The target is an HPP family protein from Alteromonadaceae.

Target sequence: MYTATDLMTTELNALSLKASIFDAIQLSKDNNIRNIPVVDDQGHLLGVISQKSLFNKTMHMLALYGTEYSVKLEQETSVKEVLETDYLTAQESTSLDDIIPLFKGNNHGCLPVIDADNKLKGFITSGNFVDFCERLLLNNQLITSPAV

Starting minibinder sequence: MSRSREERIDELAEAVVGFLINPDLVEEVAKRLRSEEEVERFAERLEELAAGDPELAGKAEEYRRRVIEAFRARQ

Predicted starting complex, target first:
Amino acid sequence: MYTATDLMTTELNALSLKASIFDAIQLSKDNNIRNIPVVDDQGHLLGVISQKSLFNKTMHMLALYGTEYSVKLEQETSVKEVLETDYLTAQESTSLDDIIPLFKGNNHGCLPVIDADNKLKGFITSGNFVDFCERLLLNNQLITSPAV
Amino acid sequence: MSRSREERIDELAEAVVGFLINPDLVEEVAKRLRSEEEVERFAERLEELAAGDPELAGKAEEYRRRVIEAFRARQ
Repeated sequence: MYTATDLMTTELNALSLKASIFDAIQLSKDNNIRNIPVVDDQGHLLGVISQKSLFNKTMHMLALYGTEYSVKLEQETSVKEVLETDYLTAQESTSLDDIIPLFKGNNHGCLPVIDADNKLKGFITSGNFVDFCERLLLNNQLITSPAV
Repeated sequence: MSRSREERIDELAEAVVGFLINPDLVEEVAKRLRSEEEVERFAERLEELAAGDPELAGKAEEYRRRVIEAFRARQ
């Protein structure tokens, strides 16, 4: 049946703890992504950065620094300050039936997929569900339509 | 140091553009607005900033409706 591997994105735009919030904002903007996984040098999942957290941090820094707020301050601010660790995860073998409640229960709009060693293998977002639904509809049309 | 009401709202709109007018931020924006007058100024500024990019302009138009709804729901 369907599992996490059928939904997940495997081309990951991950950051390390050495990254700044400037790096995270740029990666999010350049790739139009809403959630960025953070991994260690061995690929273990350390946390997630959401656009919501980046936005809230930006607004907080604007309030603190006013006209002194700058790109340099973003470059000097570690992603550790916006790292979220209170997310649910799935494994590659997790069935679609189990993924749906995990995703709905995880108010973050993302579901990291990890292996038994906590290494990041994939990432599931709302876009992945949309893409999966499109594939199901296409397959249903091919099954129910006359051959060529 | 002191920021005017208008500057605060304009900074909010500028930040939202920086995140490509992401609809996931609607609730966070609504939390930072204090009146329907502030919502209207935010929406006007957002539309001004987005005018040069047709994709962002479409997002900004929808954003006005969503932020107004989120703001009123919080009242």

All structures and binding effects described here come from computation, not from measurement.

The first trial is I21N, at a binder loop residue with no steady hold on the target. Does it improve binding, or is it a liability? It is a predicted liability. N21 hydrogen-bonds to the target's N32 and makes a backbone hydrogen bond with its R34, while binder E28 gains a salt bridge to K52. However, the binder loses packing from L20 to K29 and D24 to R34, plus the E28 hydrogen bond to N56. The new polar contacts apparently fail to repay those losses.

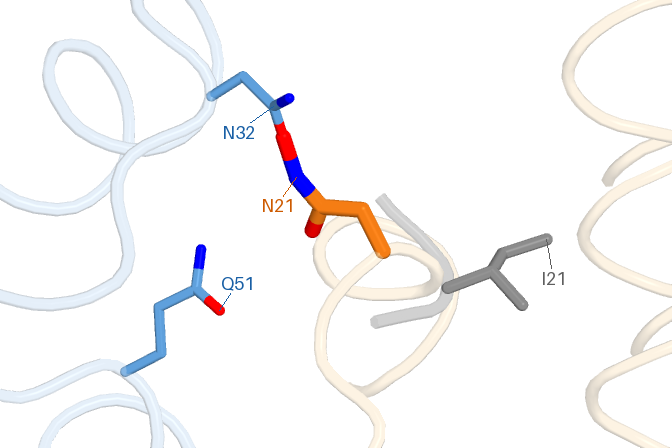
I21N near target N32 and Q51, with the old binder laid onto the new pose, the old side chain gray, the new one orange and target residues blue. Dashes in these pictures mark polar contacts in a single prediction; the text follows the consensus of the predictions, so the two can differ.

F19, in the binder's first helix, rests against target I25, Q51, L54 and F55. If the running best acquires F19L, which way would binding move? Sharply downward, by prediction, and no reliable pose emerges. Leucine is also hydrophobic, but probably lacks the reach and flat surface to fill this site.

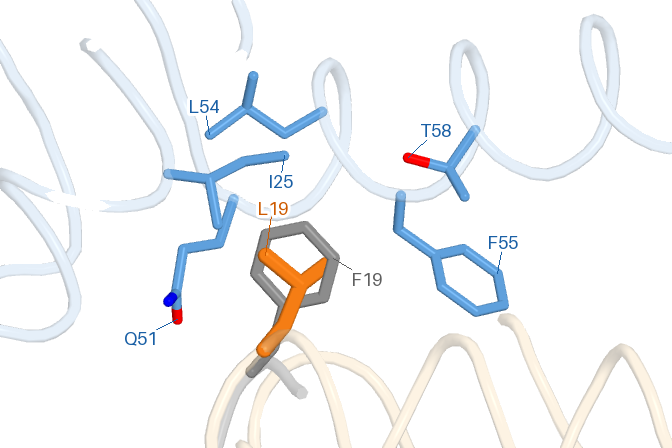
F19L with target I25, Q51, L54, F55 and T58.

Next door, binder G18 only grazes target K29. Could G18K boost affinity? Yes, predicted binding rises, and this becomes the running best. K18 packs against target I25 and forms a salt bridge with E74, while binder E11 picks up T67. A side chain here plausibly fills space that glycine leaves empty, and may also steady the helix.

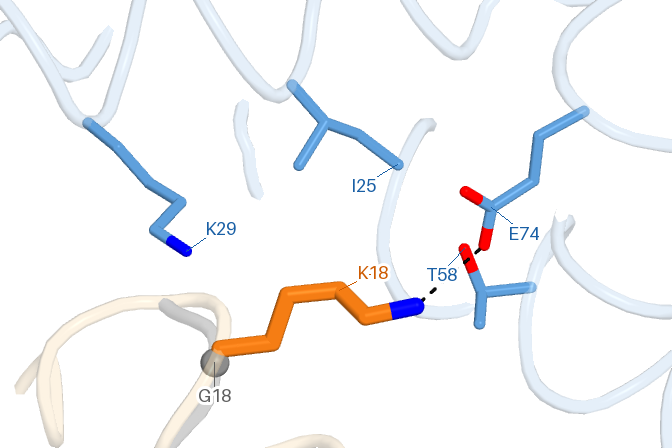
G18K with target I25, K29, T58 and E74.

In the first helix, E11 touches target T67, L12 lies against target F55 and M59, and E14 has no lasting partner. Do E11N, L12A and E14I together help or hurt? They hurt badly in the prediction. N11 and I14 both reach target L62, but A12 keeps only M59, and binder K18 leaves I25. Lost hydrophobic packing may be responsible, though this trial cannot separate the mutations.

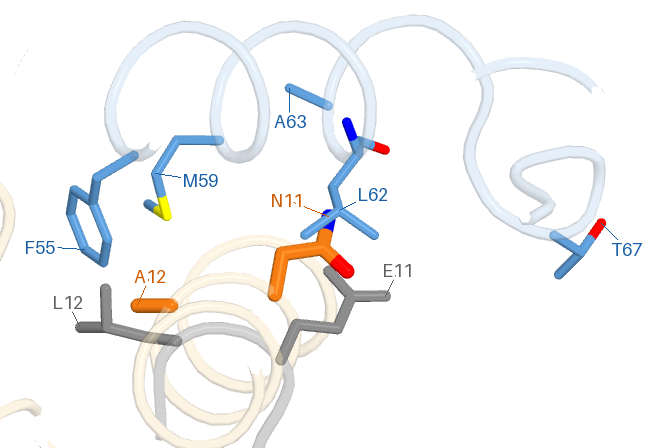
E11N and L12A with target F55, M59, L62 and T67.

Suppose the running best takes only L12A, shortening the leucine that meets target F55 and M59. Where would binding go? Far down, the prediction says. A12 holds no steady contact, and the binder adopts a different pose. Leucine's bulk seems to anchor the helix, and its loss could alone account for the previous result.

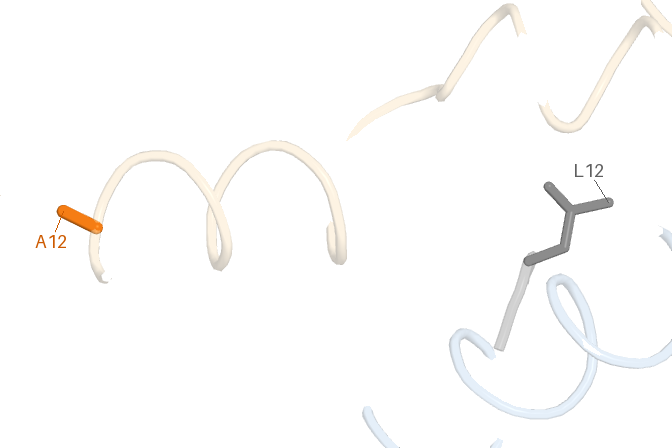
L12A, with the old binder laid onto the new pose.

Binder R3 hydrogen-bonds to the backbone of target L62 and touches G66, L12 covers F55 and M59, and second-helix E28 contacts F55 and hydrogen-bonds to N56. Could R3Q, L12M and E28H strengthen binding? No, expected binding falls steeply. M12 and H28 preserve their predecessors' contacts, whereas Q3 merely brushes L62. Losing the arginine's hold may matter, but the contacts do not clearly explain so large a drop.

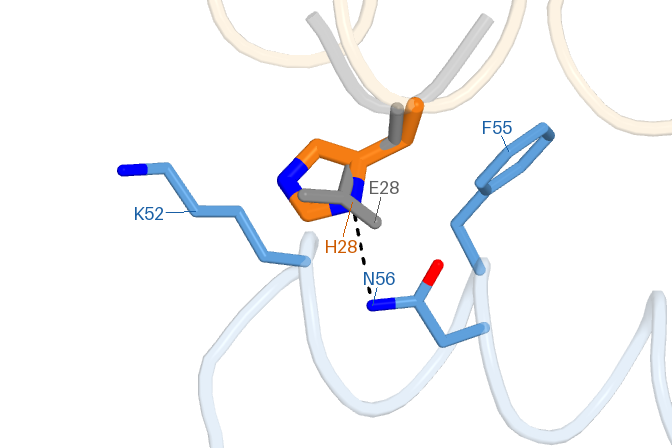
E28H with target K52, F55 and N56.

Binder V16 presses on target F55, V29 skims it, and R32 hydrogen-bonds to N56 while lying against M59. Are V16R, V29L and R32Y an asset or a liability? They are a severe predicted liability, leaving no trustworthy pose. A large, charged arginine may fit poorly against F55, though any of these mutations could contribute.

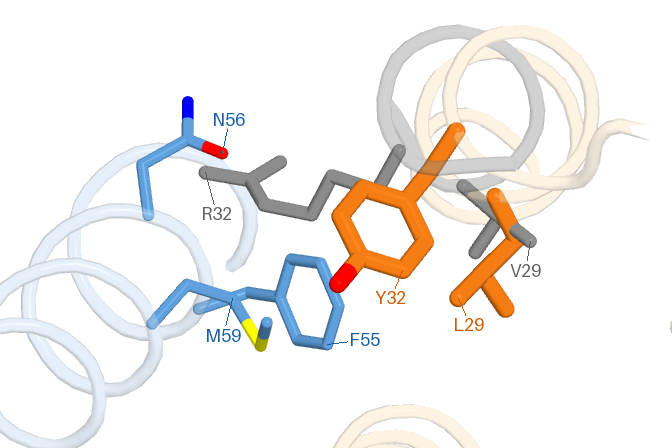
R32Y and V29L with target F55, N56 and M59.

Binder K18 contacts target I25 and E74, loop residue N22 hydrogen-bonds to Q51, and R32 engages N56 and M59. Which way would K18Q, N22D and R32Q move binding? Downward, most likely. D22 adds a salt bridge to target R34, but Q18 retains only I25, Q32 loses its hold, and binder A15 slips off F55. The shorter side chain at position 32 is one plausible cause.

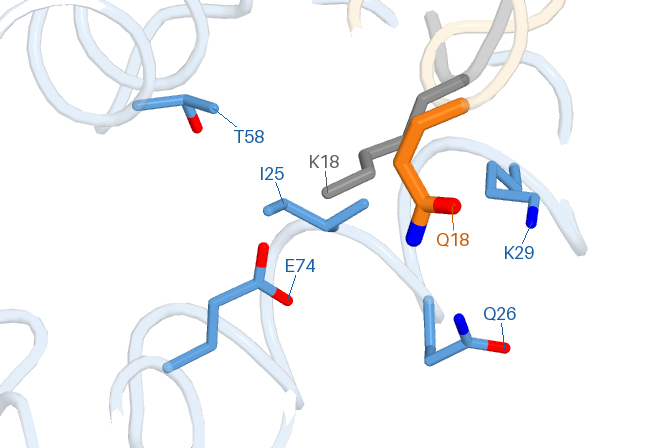
K18Q with target I25, K29, T58 and E74.

Binder N22 hydrogen-bonds to target Q51, and both E28 and R32 do so to N56. Could N22W, E28Q and R32V raise affinity? No, the predicted outcome is much poorer, without a dependable pose. Tryptophan and valine cannot reproduce the original polar contacts, which may explain the collapse.

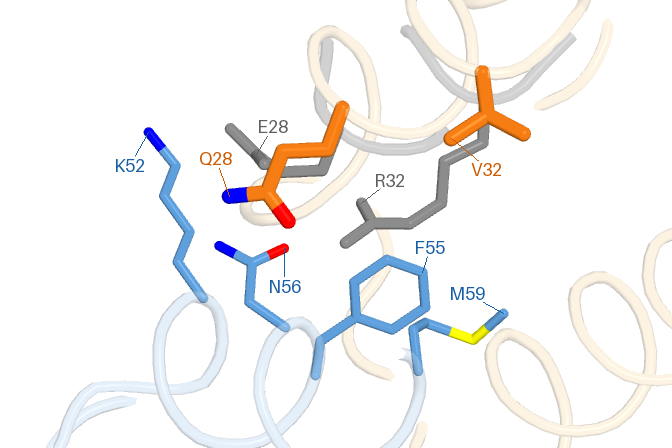
R32V and E28Q with target K52, F55, N56 and M59, the variant laid onto the earlier pose.

Binder E11 touches target T67, N22 meets Q51, and K59, in the fourth helix, has no regular target contact. Do E11N, N22D and K59R improve binding or impair it? They improve predicted binding, and all three join the running best. N11 packs against target L62, D22 keeps Q51 while pairing with positively charged R34, and binder L25 gains Q51. R59 still has no partner. The gain probably arises at the interface, but no single mutation can claim it.

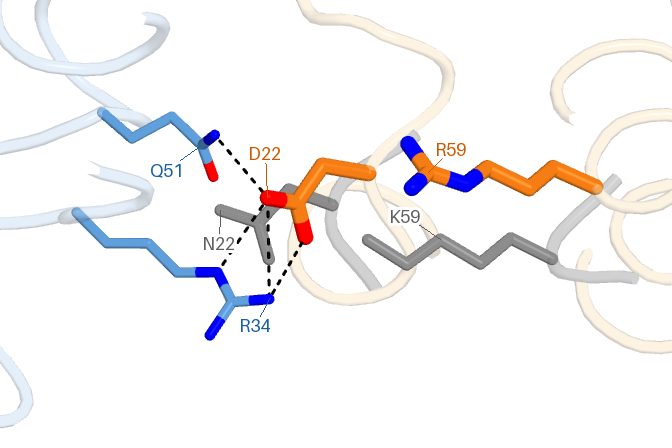
N22D and K59R with target R34 and Q51.

Binder R3 now lacks a steady contact, K18 engages target K29, T58 and E74, and second-helix L25 sits against Q51, K52 and F55. Where would R3M, K18P and L25F take binding? Steeply downward in the model, which finds no convincing pose. Proline lacks the backbone hydrogen that helices rely on, and phenylalanine may crowd the space that leucine fills.

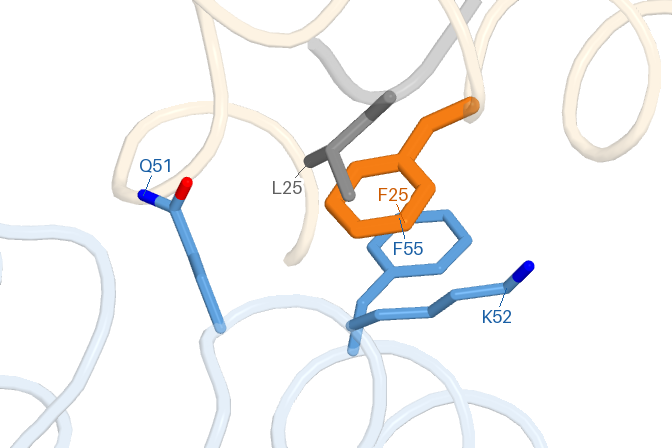
L25F with target Q51, K52 and F55.

Binder L25, E28 and, marginally, V29 all face target F55, with E28 also reaching K52 and N56. Could L25T, E28Q and V29W tighten binding? No, predicted binding is far weaker, and the pose is uncertain. Threonine offers less hydrophobic surface and tryptophan demands much more room, so the second helix may no longer seat properly.

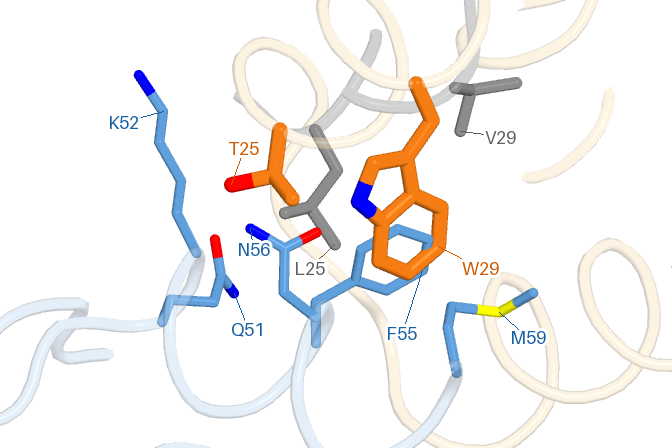
L25T and V29W with target Q51, K52, F55, N56 and M59, the variant laid onto the earlier pose.

Binder R8 and E14 have no consistent target partners, while loop residue L20 leans on target K29. Do R8H, E14I and L20G help or hurt? They are predicted to help, and are carried forward together. I14 packs against target L62 and T67, H8 just brushes M59, and G20 scarcely reaches K29. Extending the hydrophobic face with isoleucine is a plausible reason, although that mutation is not tested alone.

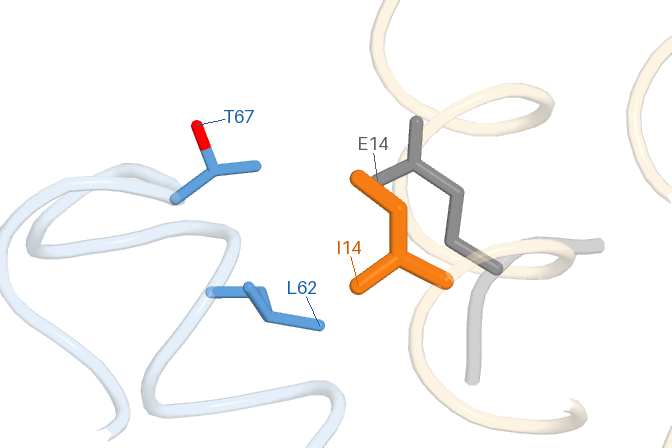
E14I with target L62 and T67.

Binder D22 forms a salt bridge with target R34 and a hydrogen bond with Q51. Which direction would binding move with D22S? Probably nowhere; the prediction stays about level, and the running best keeps D22. Serine preserves the Q51 hydrogen bond without the salt bridge, suggesting that a small polar residue suffices here.

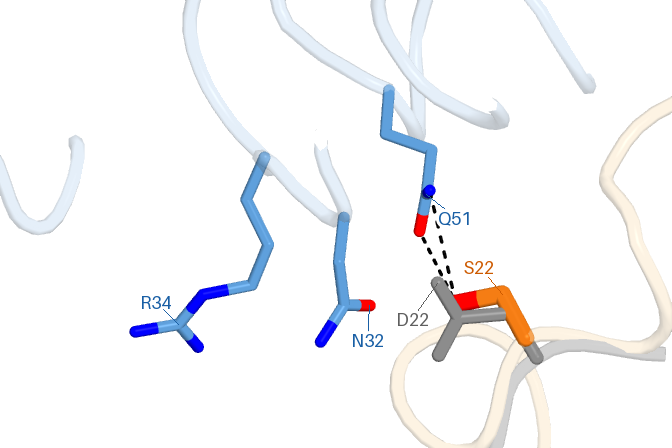
D22S with target N32, R34 and Q51.

Binder F19 nestles among target I25, Q51, L54, F55 and T58, R32 contacts F55, N56 and M59, and fourth-helix E62 has no steady target partner. Could F19R, R32N and E62D boost affinity? No, they likely reduce it. R19 keeps I25, L54 and F55, perhaps because its long side chain partly imitates the ring's reach, but binder N32 and D62 make no lasting contact. Poorer packing at positions 19 and 32 may share the blame.

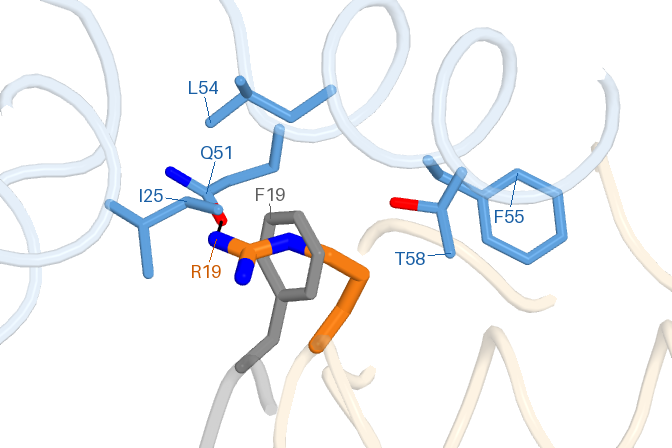
F19R with target I25, Q51, L54, F55 and T58.

Binder K18 lies against target E74 and forms a salt bridge with it. Does K18T improve binding, or is it a liability? Neither; it is predicted to be roughly neutral, so K18 stays. T18 packs against target I25 instead, while binder I14 loses T67. The earlier benefit of replacing glycine may therefore owe more to having a side chain here than to its charge.

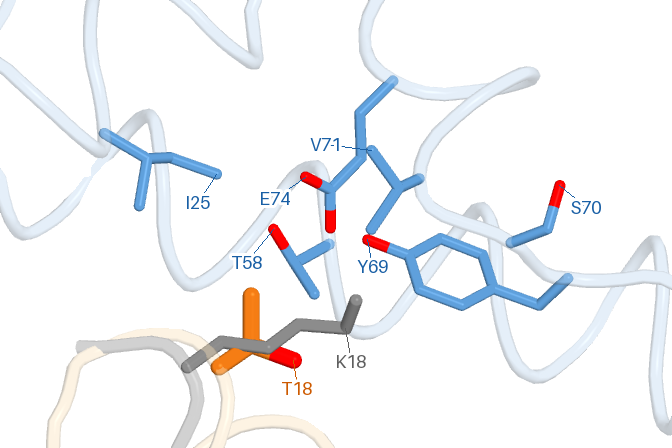
K18T with target I25, T58, Y69 and E74.

The best design overall carries R8H, E11N, E14I, G18K, L20G, N22D and K59R. It has a confidently modelled interface and is predicted to bind far better than the starting design.

Final sequence: MSRSREEHIDNLAIAVVKFGIDPDLVEEVAKRLRSEEEVERFAERLEELAAGDPELAGRAEEYRRRVIEAFRARQ

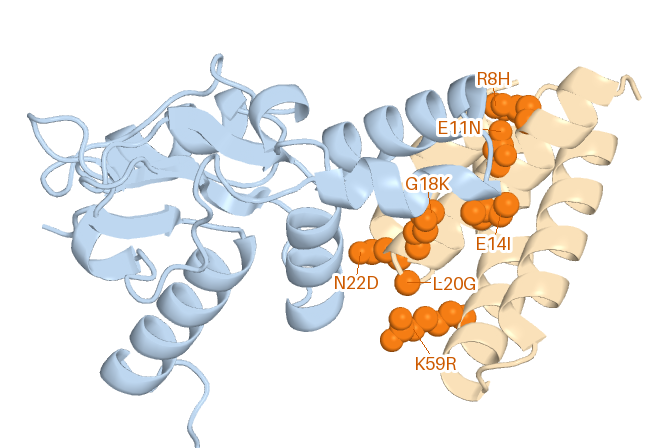
The final complex, with the target pale blue, the binder pale orange and side chains that differ from the start as orange spheres.

The predictions favor a binder that surrounds target F55 and M59 with well-fitted hydrophobic side chains. Binder L12 and F19 have the clearest support: position 12 needs more bulk than alanine, and position 19 prefers phenylalanine's ring to leucine. A15, V16 and L25 complete this face, and I14 extends it toward target L62 and T67.

Around that core, the predictions favor lysine or threonine at binder position 18 and a small polar residue at 22 to hydrogen-bond with target Q51; neither position seems to require its salt bridge. Binder D24 pairs with target R34, E28 lies against K52 and F55, and R32 reaches N56 and M59. Every replacement of R32 fares worse, though always alongside other mutations. The results argue against shrinking the hydrophobic anchors or trading established packing for extra hydrogen bonds and, more tentatively, against proline in the first helix or bulkier residues crowded around target F55.